User: Which surface of the terminase small subunit from Lactococcus phage p2 does this 63-residue minibinder cover?

Target: MQTQKGGRPTILPKMYEEPLFSQIIDKIESGCNDREIYTSLHCSAKTFRKWRDDNIKAYDEAKSIARGNLLELAESALASKLTVRTLKETETIYDADGNVEKVKVKEKELDKDSLVAMMVAKAGNPELYNPTEWRRLQQEESSAHDLKAKIEELDDYKLSKYKTPEIEVPEGFE

Starting binder: SEDEELREITNESLSALQNYAEARGEDAEFYEFEEQLEGLSAEEAFDRTYDFMVSLAEKFENR

Predicted starting complex, target first:
């Protein structure tokens, strides 16, 4: 099905239909960036951006899933570095007959990667480990939420005032 | 009256805008916008305020 005048058919119409739609979403969720996707589809970046913009909620959701998966992997890797790891050095001294004469065991606790630990702490509990920035972000989020709520109130108000606009509607616009 | 109602709703909306602007450190932009409302009718002030709120909410969503 053509979607544009005078141009050759594109893959774009099929991108809105199954199974391709779900396949694109799956690739986004798996962490593929836009270039990897539109290159594999043999379509232009412009074509892919139109699909993305038309499906922005699904696109953003898939990106959020991809970030969550990456974060989970990063947390697992960081957790192994943050657990107490003991380097055990064992020196075994043998006599001339090959028998164990002496065993020295020296345990040393491996230093945790303090930079990585602080990065995880600030990301995971910014209220405690980055309180100034946390307060600022909380205020910004709360005020944005209040702004959106007020817009919804205004939308409702406008509807109550204009729900019979027949006198105000110019002929030919219906 | 409808003009008094619009002025009251607009003032409430300006409070939400001011809180948002202050949270983002954009106080100067808010005050410049507020000055543009001087001398406007109640309907014009309401429409301008609504449009500005929508534009800021859209920018926040797209950050």

Model: Its first and third helices lie along a target helix, roughly Glu140 to Lys161, covering a hydrophobic stripe of Leu147, Ile151, Leu154 and Tyr157. Every structure and outcome here is a computed prediction, not a laboratory measurement.

User: In the binder, Ser13 and Ala57 only graze that helix, and Gln18 has no steady contact. Is changing Ser13 to Ala, Gln18 to Phe and Ala57 to Met neutral for binding?

Model: No, it's predicted to be beneficial, and this design becomes the template, the base for further mutations. Ala13 meets target Lys150, and Met57 reaches target Ala144, Leu147, Lys148 and Ile151. Phe18 covers a second target patch, Asn33, Asp34 and Arg35. The extra buried surface probably helps, though no single mutation can be credited.

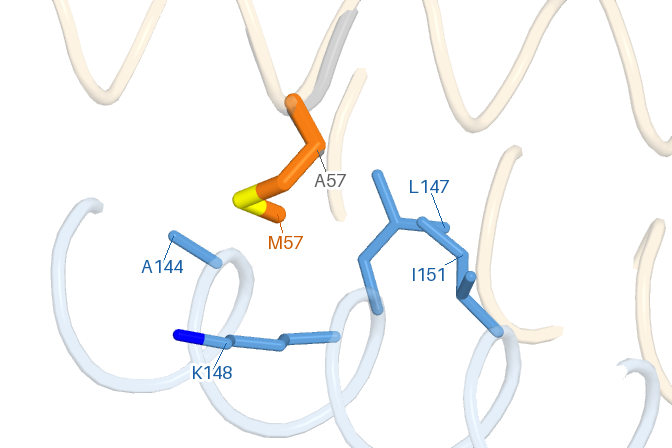
Ala57 to Met near target Ala144, Leu147, Lys148 and Ile151, with the old binder overlaid on the new pose; the old side chain is gray, the new orange and the target's residues blue. The close-ups each come from a single predicted structure, whose polar contacts are dashed; some don't hold up in repeat predictions, and the text doesn't count them.

User: Binder Leu17 touches target Leu147, Tyr50 hydrogen-bonds to target Asp155, and Met53 spans the stripe. How does a design with Leu17 to Ile, Tyr50 to Phe and Met53 to Ala compare?

Model: It probably matches the template, which stays. Ile17 only brushes its partner, Phe50 loses the hydrogen bond, and Ala53 keeps just target Ile151. New contacts, including binder Ala16 against target Leu147, may compensate.

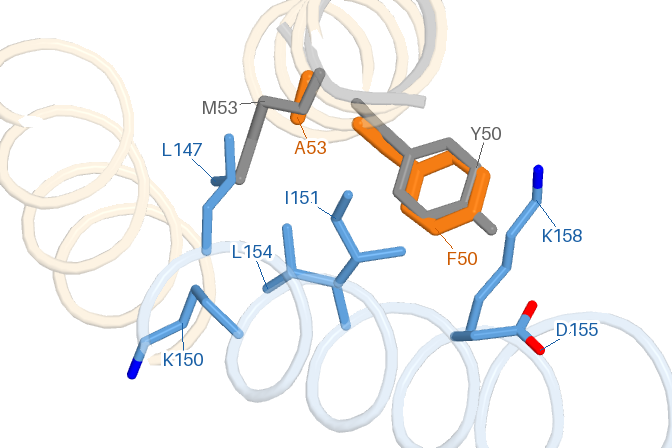
Tyr50 to Phe and Met53 to Ala, with target Leu147, Ile151, Leu154 and Asp155.

User: Binder Ala16 rests on target Lys150. Assuming we introduce Ala16 to Trp, is binding predicted to drop?

Model: No, it's predicted to stay level, so the template is unchanged. Trp16 covers target Asp146, Leu147 and Lys150, but binder Ala13 and Leu17 lose contacts there, suggesting an even trade.

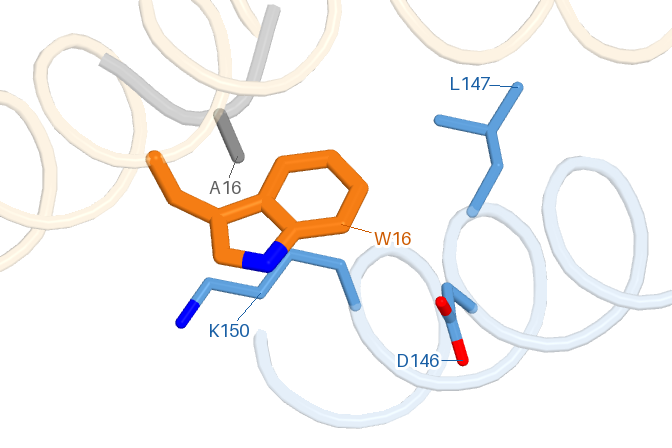
Ala16 to Trp beside target Asp146, Leu147 and Lys150.

User: Binder Ser15 contacts target Asn33 and Glu36, Ala16 still meets target Lys150, and Leu56 has no steady partner. Real talk, are Ser15 to Asn, Ala16 to Trp and Leu56 to Ile bad news?

Model: No, good news: predicted binding rises, and all three enter the template. Asn15 keeps a backbone hydrogen bond to target Asn33 and adds a bond to target Arg35. Trp16 sits as before, and Ile56 reaches target Leu147. Since Trp16 alone is neutral, the gain likely needs one or both companions.

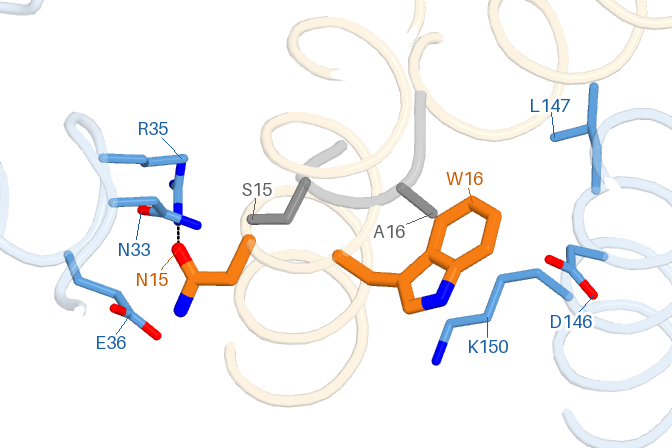
Ser15 to Asn and Ala16 to Trp, with target Asn33, Arg35, Asp146, Leu147 and Lys150.

User: Binder Glu5 contacts target Tyr157 and Lys161, Asn11 hydrogen-bonds to target Arg35, and Glu22 pairs with target Lys63. Do Glu5 to Gln, Asn11 to Trp and Glu22 to Asp make it stick better?

Model: No, predicted binding is far worse, and the template stays. No reliable pose emerges, so the new contacts are unknown. Removing a charge, shortening an acid or crowding a polar site could each contribute.

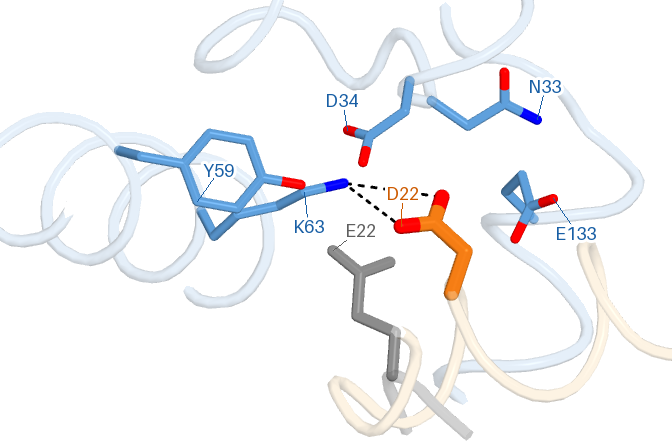
Glu22 to Asp, with target Asn33, Asp34, Tyr59 and Lys63.

User: Binder Leu14 lies against target Arg35. Is Leu14 to Glu a neutral change?

Model: No, it's predicted to be detrimental, so Leu14 stays. Glu14 forms a salt bridge with that arginine, but binder Phe18 and Glu34 stop packing against it. Nonpolar cover for the arginine may matter more here than another charge pair.

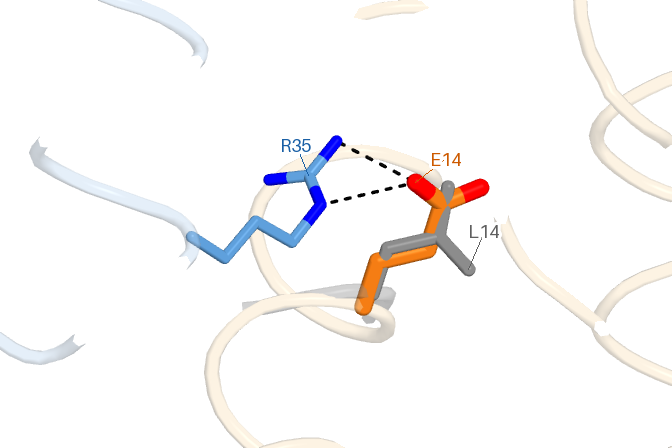
Leu14 to Glu beside target Arg35.

User: Binder Trp16 covers target Asp146, Leu147 and Lys150. How does Trp16 to Tyr compare with the template?

Model: It probably underperforms by a wide margin, so Trp16 remains. Tyr16 keeps the two charged neighbors but misses target Leu147. This template may depend on the larger ring reaching that leucine, although tryptophan offers no advantage over alanine in the earlier one.

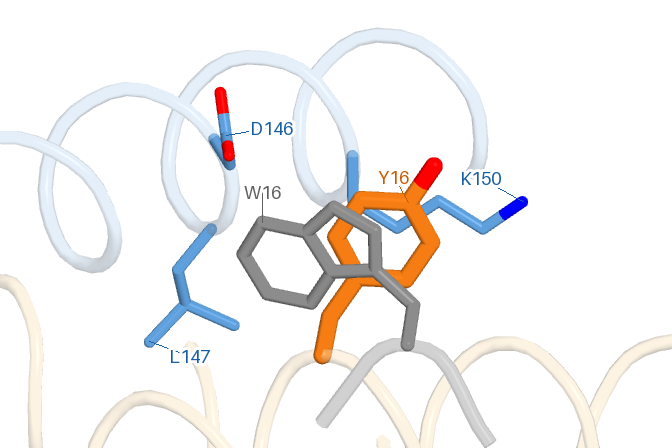
Trp16 to Tyr against target Asp146, Leu147 and Lys150.

User: Binder Glu43 just brushes target Tyr162. Suppose we change Glu43 to Phe: is binding predicted to drop?

Model: No, it's predicted to hold steady, and the template keeps Glu43. Phe43 settles against the tyrosine, but binder Glu34 loses its hydrogen bond to target Tyr38. Such losses may cancel a small gain at the rim.

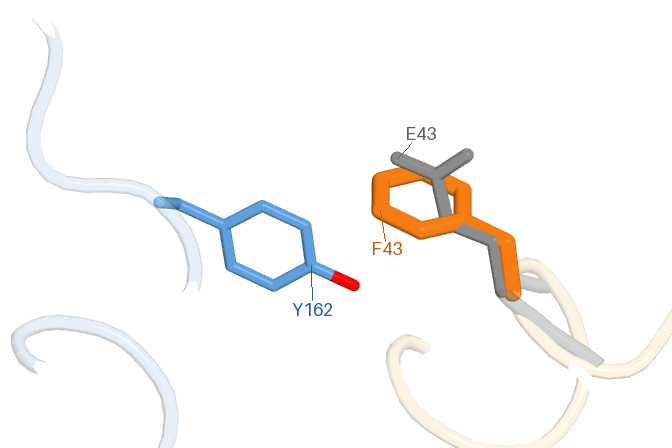
Glu43 to Phe next to target Tyr162.

User: Binder Phe60 touches target Glu140, Ser143 and Ala144. Is Phe60 to Tyr bad news for binding?

Model: No, mildly good news: predicted binding rises slightly, and Tyr60 joins the template. It stays on target Ala144 and hydrogen-bonds to the backbone of target Glu140, so the added hydroxyl plausibly explains the gain.

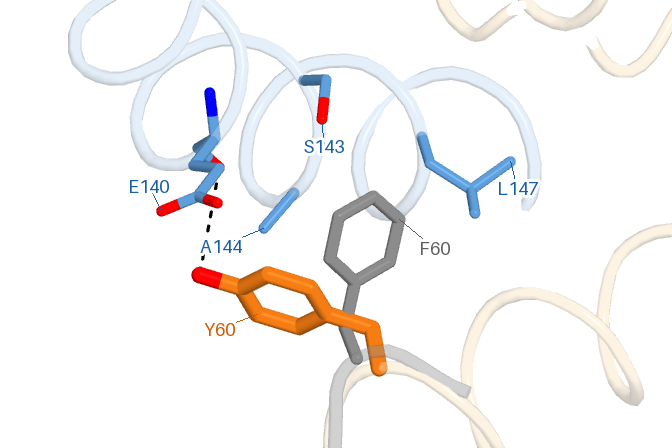
Phe60 to Tyr, with target Glu140, Ser143, Ala144 and Leu147.

User: Binder Asn15 and Phe18 hold the target's Asn33 to Arg35 patch, while Trp16 covers target Leu147 and its neighbors. In your view, do Asn15 to Glu, Trp16 to Phe and Phe18 to Glu improve binding?

Model: No, they make predicted binding far worse, and none is kept. The pose shifts. Phe16 retains the tryptophan's partners, but neither glutamate finds a steady one, and binder Asn11 and Leu14 let go of target Arg35. Losing that patch is the likely cause, perhaps through lost ring packing and repulsion from target Asp34 and Glu36.

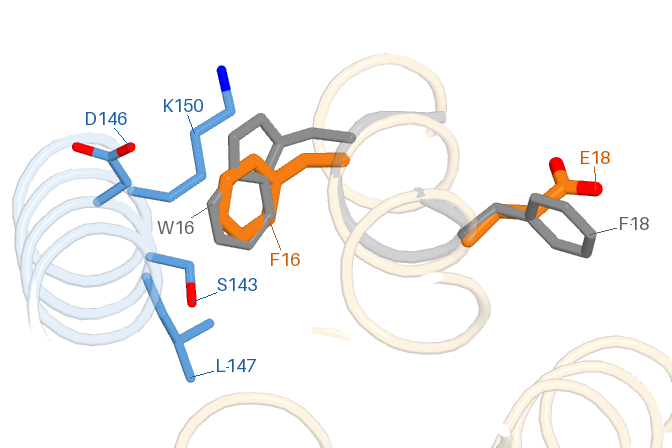
Trp16 to Phe and Phe18 to Glu, with the old binder overlaid on the new pose and target Ser143, Asp146, Leu147 and Lys150 drawn.

User: Tyr31, on the binder's second helix, hydrogen-bonds to target Asp34 and nestles among target Tyr38, Ala45 and Arg49. How does Tyr31 to Val measure up?

Model: It probably falls far below the template, which keeps Tyr31. Val31 touches only target Ala45, and salt bridges to target Lys63 and Arg52 disappear, though others form. Valine seems too short for this site and has no hydroxyl to offer.

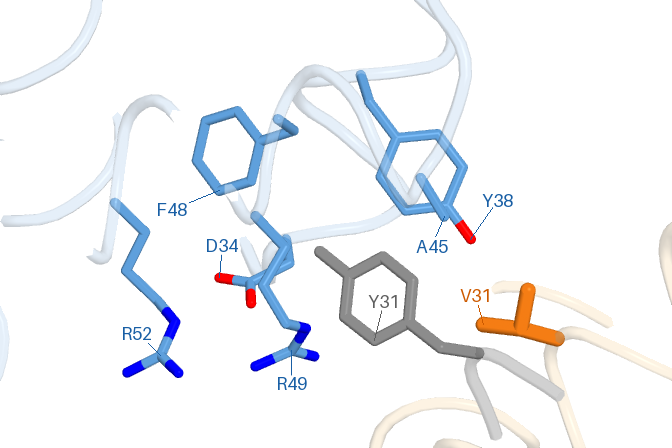
Tyr31 to Val among target Asp34, Tyr38, Ala45 and Arg49.

User: Binder Ile9 touches target Tyr157, Phe46 covers target Leu154, Tyr157 and Lys158, and Tyr60 bonds to target Glu140. With Ile9 to Leu, Phe46 to Ile and Tyr60 to Trp, is binding predicted to drop?

Model: Yes, it's predicted to drop sharply, so the template stands. Leu9 only skims the helix, Ile46 misses target Lys158, and Trp60 makes contact without the backbone hydrogen bond. The fit probably suffers at both ends of the stripe, but the mutations can't be separated.

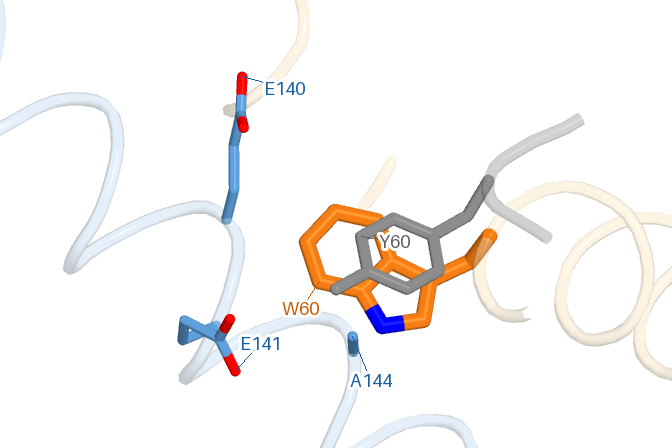
Tyr60 to Trp near target Glu140, Glu141 and Ala144.

User: Binder Glu2 has no steady partner, Asn11 bonds to target Arg35, and Tyr20 lies on target Ser143 and Leu147. Frankly, are Glu2 to Arg, Asn11 to Glu and Tyr20 to Leu bad news?

Model: No, the prediction is neutral, and the template stays. Arg2 hydrogen-bonds to target Ser160 and the Lys161 backbone, Glu11 forms a salt bridge with target Arg35, and Leu20 makes only glancing contact. Gains and losses appear to balance.

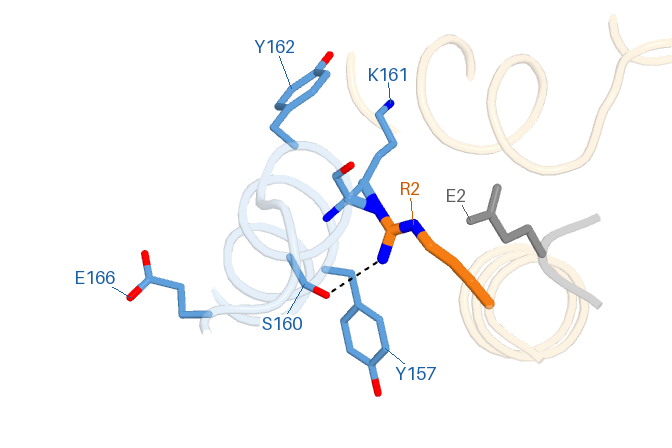
Glu2 to Arg, with target Tyr157, Ser160 and Lys161.

User: Binder Trp16 covers target Asp146, Leu147 and Lys150, Ala23's backbone bonds to target Gln139, and Phe30 touches target Arg35. Do Trp16 to Ser, Ala23 to Tyr and Phe30 to Val tighten binding?

Model: No, predicted binding worsens, and the design is set aside. Ser16 keeps only target Lys150, and Val30 has no lasting contact. Tyr23 lies on target Gln139 and Glu140, with a backbone bond to target Arg136, apparently too little to replace two lost rings.

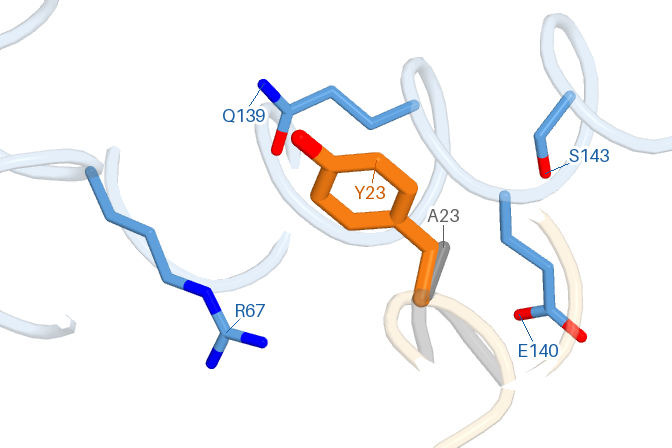
Ala23 to Tyr, with target Arg67, Gln139, Glu140 and Ser143.

User: Binder Phe18 covers target Asn33 through Arg35, Met57 lies on target Leu147, Lys148 and Ile151, and Tyr60 bonds to target Glu140. Are Phe18 to Tyr, Met57 to Leu and Tyr60 to Phe neutral together?

Model: No, they're predicted to be strongly detrimental, and none is kept. Tyr18 loses target Asp34 and Phe60 loses the hydrogen bond, while Leu57 keeps its site and adds target Ala144. Binder Asn15 and Asn19 also lose contacts with target Asn33. Position 60 alone has only a slight effect, so the other mutations probably contribute, though the contacts don't fully explain so large a drop.

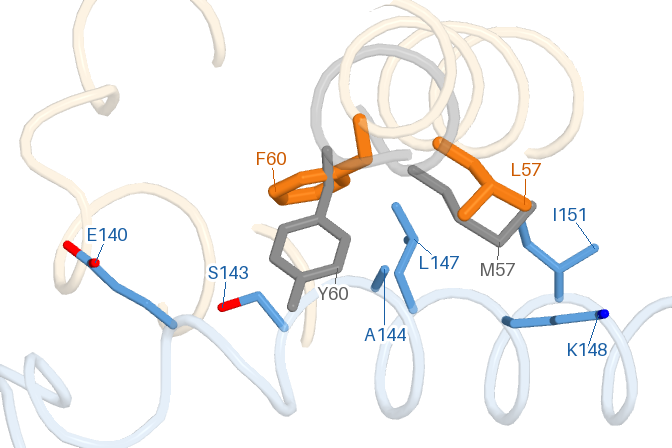
Met57 to Leu and Tyr60 to Phe, with target Glu140, Ala144, Leu147, Lys148 and Ile151.

User: Which design comes out best, and what does this target want from a binder?

Model: The best carries Ser13 to Ala, Ser15 to Asn, Ala16 to Trp, Gln18 to Phe, Leu56 to Ile, Ala57 to Met and Phe60 to Tyr. It is predicted to be far better than the start, with moderate confidence in its interface.

Its sequence is: SEDEELREITNEALNWLFNYAEARGEDAEFYEFEEQLEGLSAEEAFDRTYDFMVSIMEKYENR

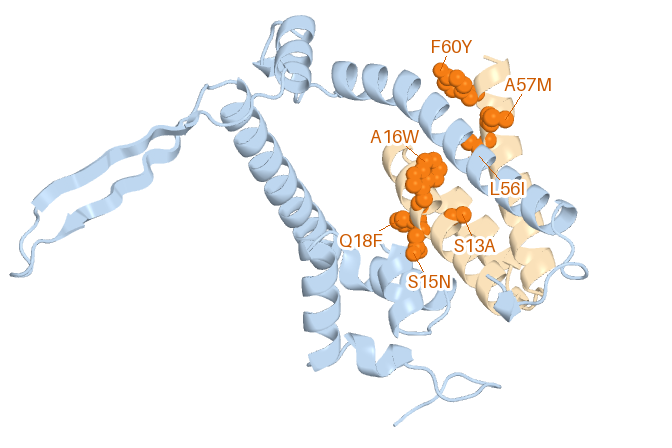
The whole final complex, with the target pale blue, the binder pale orange and side chains that differ from the start as orange spheres.

The predictions favor covering two target surfaces. Along the hydrophobic stripe, they favor large nonpolar or aromatic binder side chains: Trp16 in this template and, on evidence from grouped mutations only, Ile9, Phe46, Ile56 and Met57. Binder Tyr60 adds a little, probably through its hydroxyl. Around target Asn33 to Tyr38, they favor nonpolar Leu14 and a hydrogen-bonding ring at Tyr31 on the binder, each examined alone, with polar Asn15 and aromatic Phe18 supported in combination.

They argue against shrinking binder Trp16 or Tyr31, and against acids at binder position 14 or, less certainly, 15 and 18. Binder positions 43, 50 and 53 appear more tolerant in the designs tried. An added contact, even a salt bridge, often brings no predicted gain when others are lost with it.